How does a protein grip a surface made mostly of charges? The site considered here, on MerP from Bacteroidota, spans helix, strand and loop and is crowded with lysines, among which lie a few acidic and nonpolar side chains. Water already solvates such a surface well, so a binder must compensate for the water it displaces.

Target sequence: MVFICTALFFLPANVYGQKKKNEDTIKIKTSAICGMCKTRIEKAMAFEKGVKDVSLDDKTKVLTLVYKPSKTNPETLRNAVTKIGYDADDKPADPVAYDKLPPCCKKGNEAH

The starting binder is an antibody Fv: VH: EVQLVESGGGLIQPGGSLRLSCVVSGFTVSDHYMSWIRQAPGKGLEWVSVIFPSGTTHYADSVKGRFTISRDSSQNTLYLQMNSLRAEDTAVYYCARGLAELDAWGQGTLVTVSS VL: DIQMTQSPSPLSASVGDRVTITCQASQDIDDRLNWYQQKPGKAPKLLIHDADYLQAGVPSRFSGSGSGTDFTFTISSLQPEDIATYYCQQVATEQQTFGGGTKVEIK

Modelled complex:
């Protein structure tokens, strides 16, 4: 019996699932263009302070991050993406990091 | 209850190949980061590999190109394919749940690489 | 690669003693450090993550502190069941590394 019909709702009733930790989610549109970009971004962001989960959508190029707000924040996370060499929403990639990307990961090149 | 059980260890000659398995229960293998950690006899711990829920894989430099991490969700099993084995790969191999915070571990399986 | 240096190793102490283990990173890792306990013949167990956060179910006699390059793990009152080797782990880089371990024995 999950959604109680007769009892006062378990207030807790964590009716919406198991939000047990202080975690939040952000979606960042990236300039990723190839499968190598997905791997690069996921590997780098997985080790970013406060990040608990990473997933880059292959079609939309949107990066979903689950993170601890006590350890980091959206602006810091966007900046971290730019320091890998990718645009993060309307923040442009760091030019030095962008220049270090493989050619197939740079704007204007077709993916292989 | 969360359990991880490794198997497939044994004695192998240098240059040989071996596949380790880790059967998990109490959670779905593909919903979590899953890692391999090894421990040479009498030595400390060494991270080997991780597979992300997304399927992205990552390897220690010492094994990159020789080892392949994979999983089979239908059998709820994690694998480590080890090729071109060397004496320095001799260790107990553990599977663990997590990327950085390795919060559940198996009992380990011994791999010995010797002539 | 980041090298992690643990000391002392080994360490002998009496039941009830305060035990302190240190871990030094070769470069700044902020608070990106975990502590594990490995009892003889057993797999490691995560005790502390992010330098000072105890895992659920870990006794309060265990604690961690530190940031940057210098980290401390403390057992406030050593118990017989605390005989184990303790490892630190840096998780600040893609090539994660463990310390060499500190074996704790009871006199």
């Amino acid at each position: 019996m999950v959604f109680i019909c007769t009892a006062l709702f378990f207030l807790p009733a964590n009716v919406y699932g198991q939000k047990k930790k202080n975690e939040d989610t952000i979606k960042i549109k990236t300039s990723a263009i190839c499968g190598m970009c997905k791997t690069r971004i996921e590997k780098a962001m997985a080790f970013e302070k406060g990040v608990k989960d990473v997933s880059l959508d292959d079609k939309t190029k949107v990066l979903t991050l689950v993170y601890k707000p006590s350890k980091t924040n959206p602006e810091t996370l966007r900046n971290a993406v730019t320091k890998i060499g990718y645009d993060a929403d309307d923040k442009p990639a760091d030019p030095v990091a962008y220049d270090k990307l493989p050619p197939c990961c740079k704007k204007g090149n077709e993916a292989h | 209850e969360v359990q991880l059980v490794e198997s497939g260890g044994g004695l192998i000659q240098p240059g040989g190949s071996l596949r380790l398995s880790c059967v998990v229960s109490g959670f779905t293998v593909s919903d979590h980061y899953m890692s391999w950690i090894r421990q040479a006899p009498g030595k400390g711990l060494e991270w080997v590999s991780v597979i992300f829920p997304s399927g992205t894989t990552h390897y220690a430099d010492s094994v990159k190109g020789r080892f392949t991490i994979s999983r089979d969700s239908s059998q709820n099993t994690l694998y480590l394919q080890m090729n071109s084995l060397r004496a320095e790969d001799t260790a107990v191999y553990y599977c663990a749940r997590g990327l950085a915070e390795l919060d559940a571990w198996g009992q380990g399986t011994l791999v010995t690489v010797s002539s | 690669d980041i090298q992690m240096t643990q000391s002392p190793s080994p360490l002998s102490a009496s039941v009830g003693d305060r035990v302190t283990i240190t871990c030094q990173a070769s470069q700044d890792i902020d608070d990106r450090l975990n502590w594990y306990q490995q009892k003889p013949g057993k797999a490691p167990k995560l005790l502390i993550h992010d330098a000072d956060y105890l895992q659920a179910g870990v006794p309060s006699r265990f604690s961690g502190s530190g940031s940057g390059t210098d980290f401390t793990f403390t057992i406030s009152s050593l118990q017989p069941e605390d005989i184990a080797t303790y490892y630190c782990q840096q998780v600040a880089t893609e090539q994660q590394t463990f310390g060499g371990g500190t074996k704790v024995e009871i006199k």

HC and LC denote its heavy and light chains. Numbering is sequential along each chain, not by an antibody convention. All structures and binding changes here are computed, not measured.

At the outset, HC CDR-H2 lies against the target helix bearing E42, K43, A46 and F47, while HC Y33 reaches target strand residues D53 and V54. LC aspartates face the target's loop lysines K49, K68 and K71. Each trial modifies the parent sequence, meaning the best design so far, and is compared with it.

In trial 1, LC D31Y appears to have no real effect on predicted binding. The aspartate in CDR-L1 forms a salt bridge with target K71. Tyrosine instead rests against target K49 and K71 and hydrogen-bonds to the backbone of G50. Lysine offers a hydrocarbon stem as well as a charged tip, so the ring plausibly trades one kind of contact for another. The parent sequence stays.

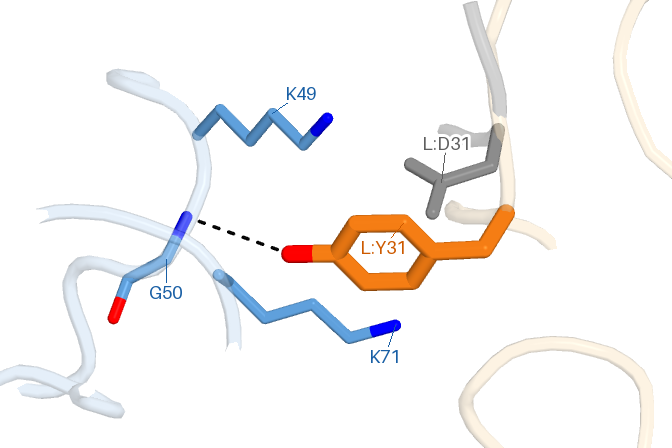
LC D31Y beside target K49, G50 and K71, with the old side chain gray, the new one orange and target residues blue. These views use one predicted model apiece and draw its polar contacts as dashes; a bond that most other predictions lack is treated as absent in the text.

If HC F52G goes ahead, as in trial 2, the parent sequence is predicted to be the better binder. This CDR-H2 phenylalanine covers target E42, K43, A46 and V54, whereas glycine makes no lasting contact. HC Y33 also loses its hydrogen bonds to the target strand, suggesting that the ring supports neighboring interactions. The edit is dropped.

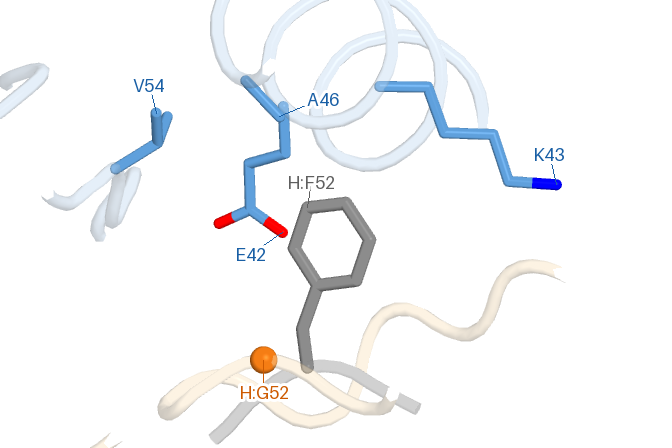
HC F52G with target E42, K43, A46 and V54.

With HC H58L in place in trial 3, predicted binding rises. Histidine at this CDR-H2 position touches target K43; leucine keeps that contact and adds target F47. A nonpolar side chain probably suits the lysine stem and aromatic ring better, even though LC Q96 loses touch with that ring. The edit enters the parent sequence.

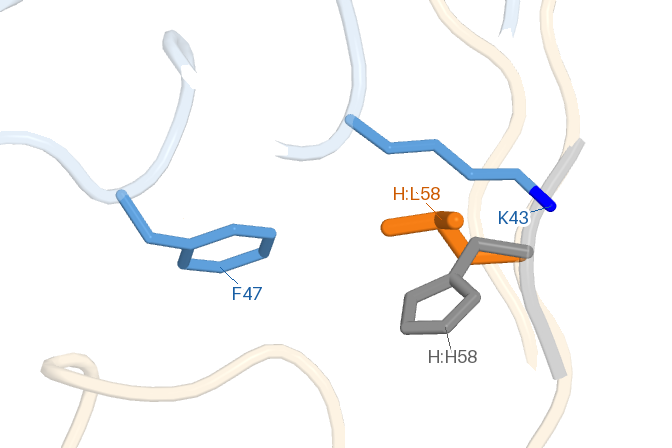
HC H58L with target K43 and F47.

In trial 4, it seems that HC P53I is inconsequential for predicted binding. Neither proline nor isoleucine engages the target steadily, despite sitting next to HC F52. Belonging to a binding loop does not guarantee a place in the interface. Proline is retained.

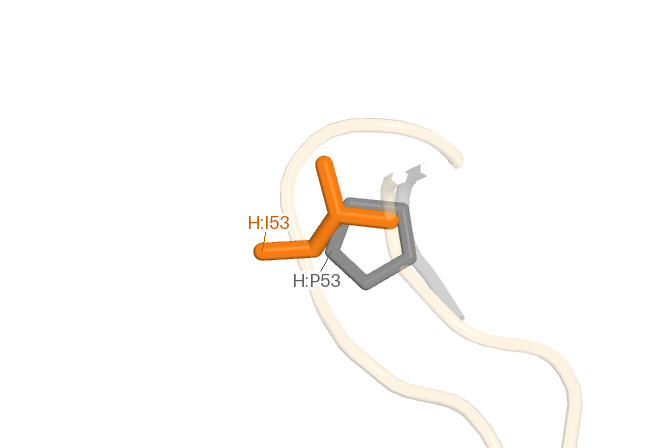
HC P53I, with the old binder laid onto the new pose and no target residue near enough to draw.

In this binder, HC Y33V, trial 5, sharply reduces predicted binding. The CDR-H1 tyrosine lies against target D53 and hydrogen-bonds to it and to the backbone of V54. Valine still touches D53, but its side chain cannot form either bond, and the salt bridge from HC E101 to target K52 also disappears. A nonpolar group is probably poor company for a carboxylate. Tyrosine stays.

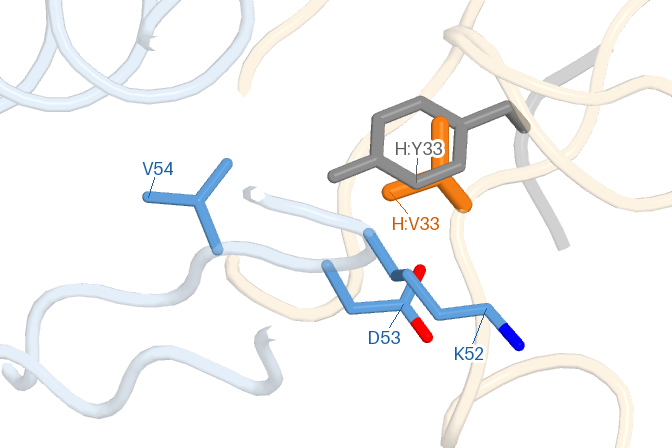
HC Y33V with target K52, D53 and V54.

Trial 6 combines HC S30D, HC T57I and LC A92G, and the predicted direction of binding is upward. Neither HC position holds a contact before or after, and LC 92 only grazes target F47 in both forms. Elsewhere, LC R32 gains hydrogen bonds to the backbone of target A46 and V51, and LC D31 pairs with target K68, while LC D30 loses its salt bridge to target K49. The loops may settle differently, but no single edit can be credited. All three are carried forward.

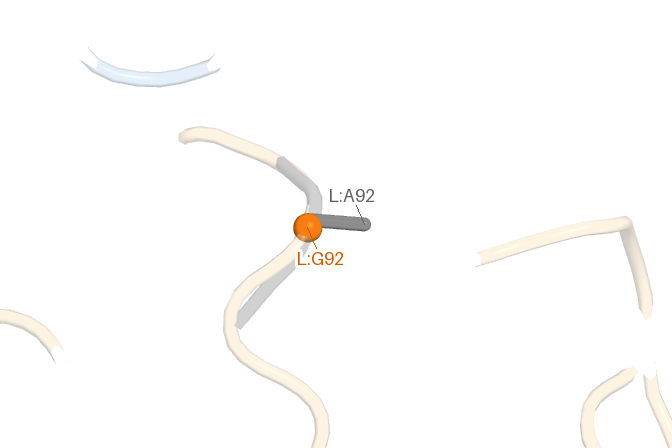
LC A92G, with the old binder laid onto the new pose and no target residue within drawing range.

In trial 7, HC Y33K appears to leave predicted binding about the same. Lysine replaces the tyrosine's hydrogen bonds with a salt bridge to target D53. Read alongside valine, this suggests that the position needs a long side chain with a polar partner for that aspartate, and that a ring is optional. The parent sequence keeps tyrosine.

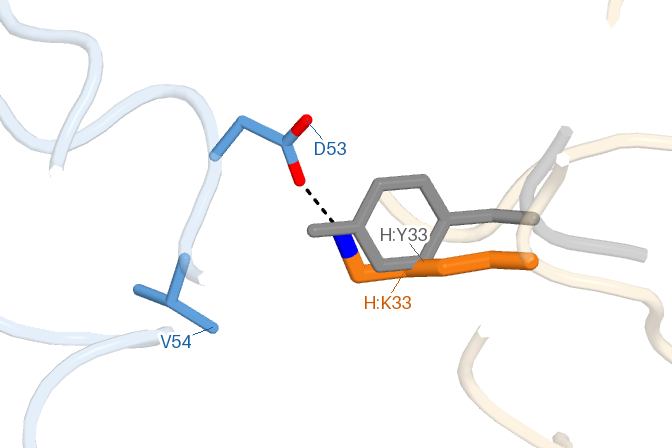
HC Y33K with target D53 and V54.

If HC L58W, LC D30W and LC R32I go ahead together, as in trial 8, the parent sequence is expected to be by far the better binder. The variant cannot be placed reliably on the target, so its contacts are unknown. In the parent sequence, HC L58 meets target K43 and F47, LC D30 meets target K49, and LC R32 bonds to the backbone of target A46, F47, E48 and V51. Isoleucine cannot supply those bonds, and the tryptophans may crowd the interface, but these explanations cannot be separated. None of the edits is kept.

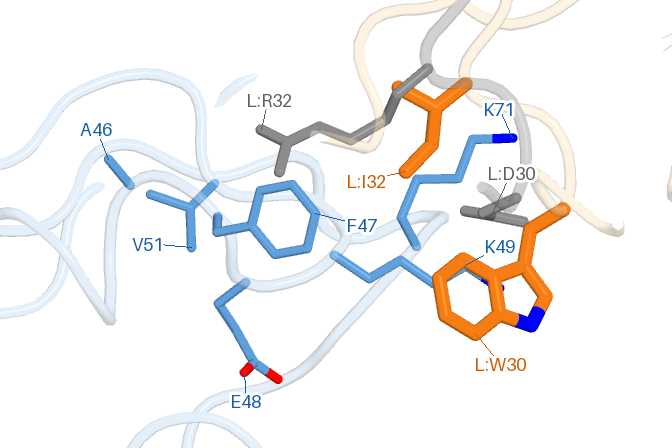
LC R32I and D30W with target A46, F47, E48, K49, V51 and K71.

With HC F52R, LC D31E and LC Y53E in place in trial 9, predicted binding falls steeply. No trustworthy arrangement of the complex emerges. Beforehand, HC F52 covers target E42, A46 and V54, LC D31 pairs with target K68 and K71, and LC Y53 has no stable contact. Putting a charge over a partly nonpolar patch is a plausible cause, though it is not tested alone. The parent sequence stands.

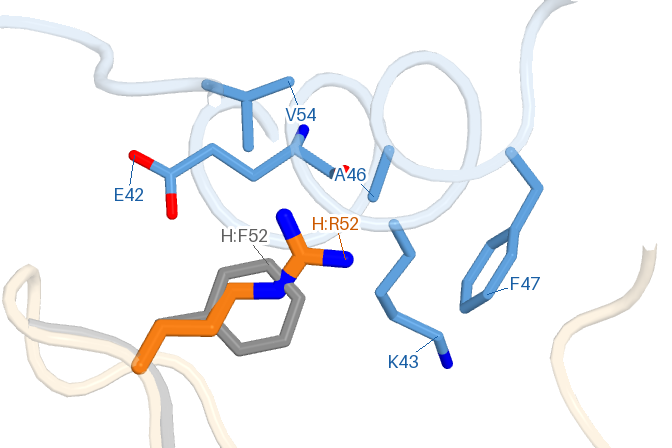
HC F52R, laid onto the earlier design's pose, with target E42, K43, A46, F47 and V54.

In trial 10, it seems that HC T56H is strongly unfavorable to predicted binding. The CDR-H2 threonine sits against target E42 and hydrogen-bonds to it; histidine leaves E42 and leans on target K43. HC Y33, F52 and L58 each lose a contact too. The larger ring may shift the interface, a disturbance that new LC bonds to target K68 and K71 do not offset. Threonine remains.

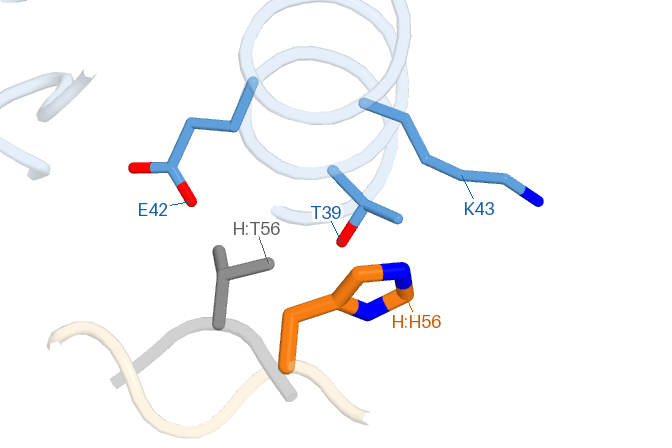
HC T56H with target T39, E42 and K43.

In this binder, HC F52L, trial 11, greatly reduces predicted binding. Leucine only skims target E42, A46 and V54, which phenylalanine covers, and the salt bridges from HC E101 to target K52 and from LC E94 to target K43 are lost. Hydrophobicity alone seems insufficient without the ring's reach and shape. The contacts do not explain why this loss exceeds that of glycine in an earlier parent sequence. Phenylalanine stays.

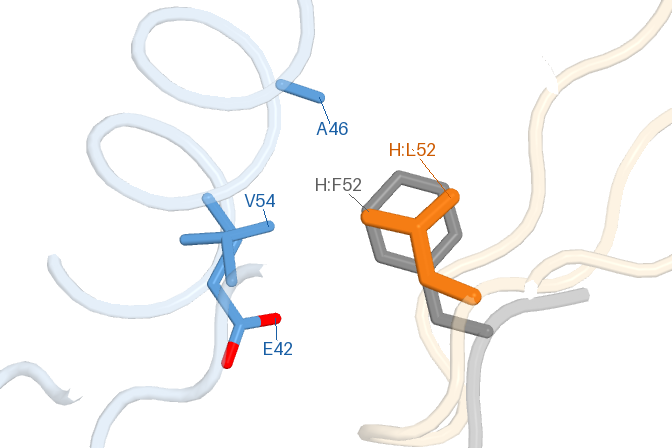
HC F52L with target E42, A46 and V54.

Trial 12 brings together LC D30S, D31E and G92D, and the predicted direction of binding is downward. Serine loosens the contact with target K49, glutamate fails to reproduce the salt bridges to target K68 and K71, and LC 92 remains at the fringe of target F47. LC R32 also loses its bond to the backbone of target V51. Keeping a charge need not keep its interactions, although the loss cannot be assigned to one edit. The set is discarded.

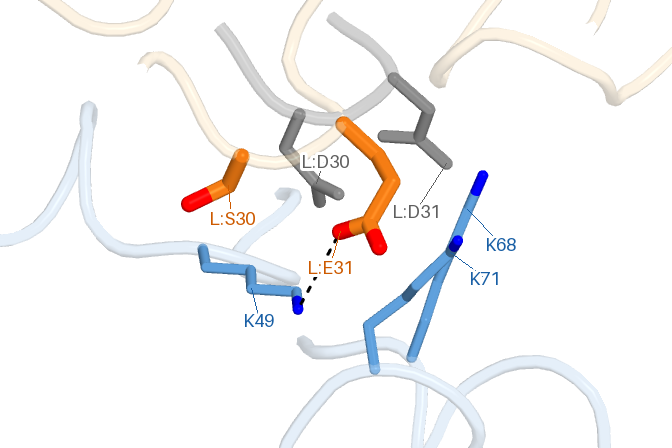
LC D31E and D30S with target K49, K68 and K71.

In trial 13, HC A100W appears to improve predicted binding. Alanine at this CDR-H3 position makes no steady contact. Tryptophan lies against target A46, K52 and D53 and hydrogen-bonds to the backbone of A46. An indole offers a broad face and an NH donor, which likely suit this space between helix and strand and outweigh the contacts LC R32 loses with target F47. The edit joins the parent sequence.

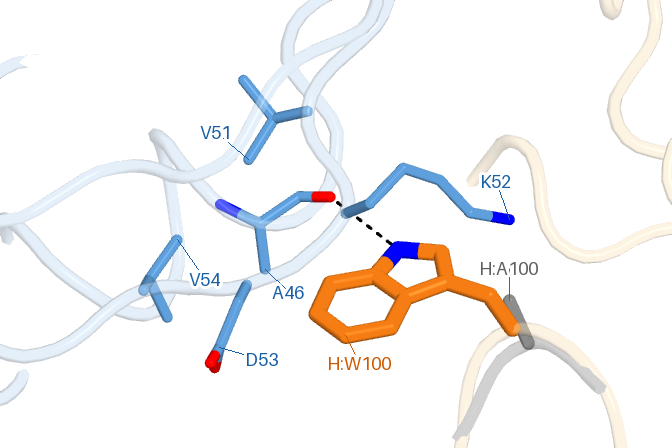
HC A100W with target A46, V51, K52, D53 and V54.

If LC E94P goes ahead, as in trial 14, the parent sequence is predicted to be roughly matched as a binder. Proline preserves this CDR-L3 position's contact with target K43 and F47 but gives up the salt bridge to K43. Covering these side chains may matter as much as pairing the charge. Glutamate is retained.

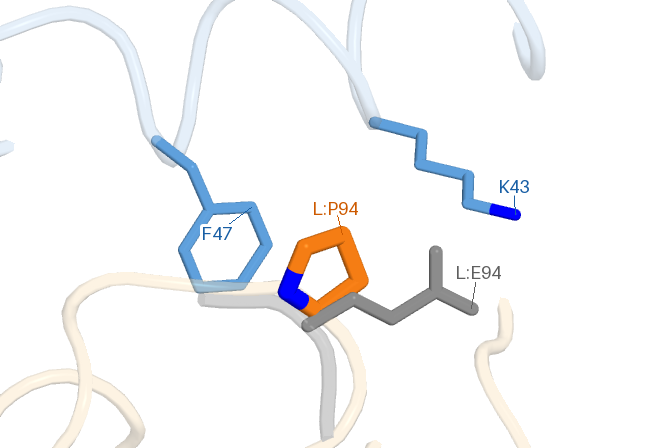
LC E94P with target K43 and F47.

With HC S54W, T56S and L58D in place in trial 15, predicted binding falls. Tryptophan exchanges the hydrogen bond to target E42 for contact and bonding with target S55, while the new serine maintains its position's bond to E42. Aspartate gains a salt bridge to target K43 but abandons F47. Losing nonpolar cover there would fit the earlier gain from leucine, though the edits are confounded. None is carried forward.

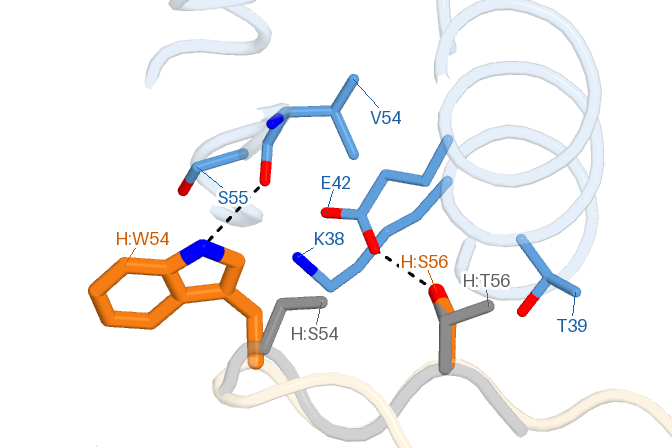
HC S54W and T56S with target K38, T39, E42, V54 and S55.

In trial 16, it seems that HC F52W, HC T56G and LC L54I together are highly unfavorable to predicted binding. Tryptophan meets target E42 and K43 but leaves A46 and V54, glycine forfeits the hydrogen bond to target E42, and LC 54 stays out of contact. Either HC edit could account for the loss. The parent sequence is unchanged.

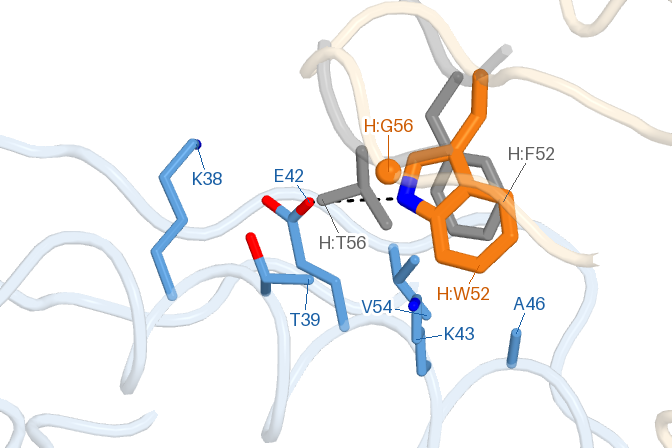
HC F52W and T56G with target K38, T39, E42, K43, A46 and V54.

In this binder, LC L54V, trial 17, does not appreciably alter predicted binding. Neither side chain at this CDR-L2 position holds the target, and small contact gains in CDR-H2 bring no clear advantage. Leucine stays.

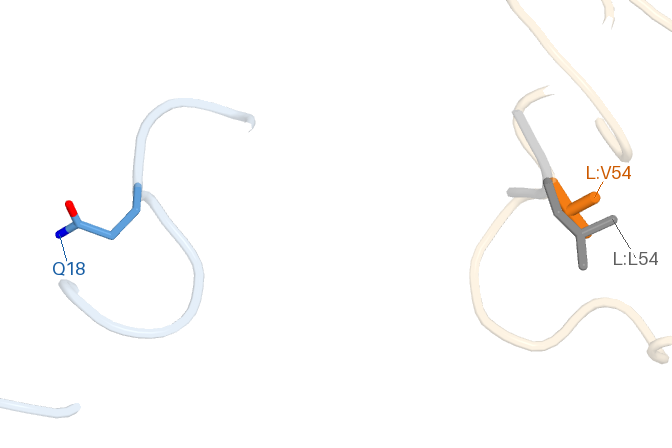
LC L54V with target Q18.

The best design overall is the parent sequence established in trial 13, carrying HC S30D, T57I, H58L and A100W with LC A92G. Its interface is modelled with confidence, and it is predicted to bind far better than the starting antibody.

Final sequence: VH: EVQLVESGGGLIQPGGSLRLSCVVSGFTVDDHYMSWIRQAPGKGLEWVSVIFPSGTILYADSVKGRFTISRDSSQNTLYLQMNSLRAEDTAVYYCARGLWELDAWGQGTLVTVSS VL: DIQMTQSPSPLSASVGDRVTITCQASQDIDDRLNWYQQKPGKAPKLLIHDADYLQAGVPSRFSGSGSGTDFTFTISSLQPEDIATYYCQQVGTEQQTFGGGTKVEIK

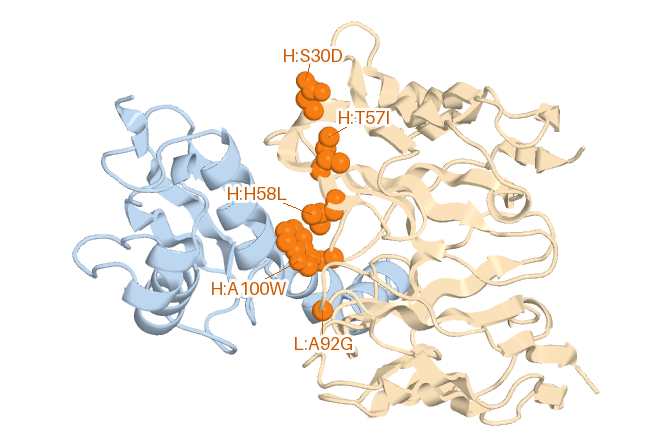
The whole final complex, with the target pale blue, the binder pale orange and side chains that differ from the start as orange spheres.

What does this target want? The predictions favor a closely fitted HC core: phenylalanine at HC 52 over target E42, A46 and V54, leucine at HC 58 against target K43 and F47, and tryptophan at HC 100 between helix and strand. They also favor a long polar partner for target D53 at HC 33, either tyrosine or lysine, and small hydroxyl side chains at HC 54 and 56 for target E42, though HC 54 is never varied alone.

Around that core, LC R32 bonds to the target backbone, and HC E101 and LC D30, D31, D50 and E94 pair with target lysines. Their individual worth is less certain, and LC 31 and 94 each accept an uncharged replacement that maintains contact. The predictions argue against shrinking HC 52, placing a short nonpolar residue at HC 33 or a bulky ring at HC 56, and assuming that another salt bridge will make up for a poorer fit.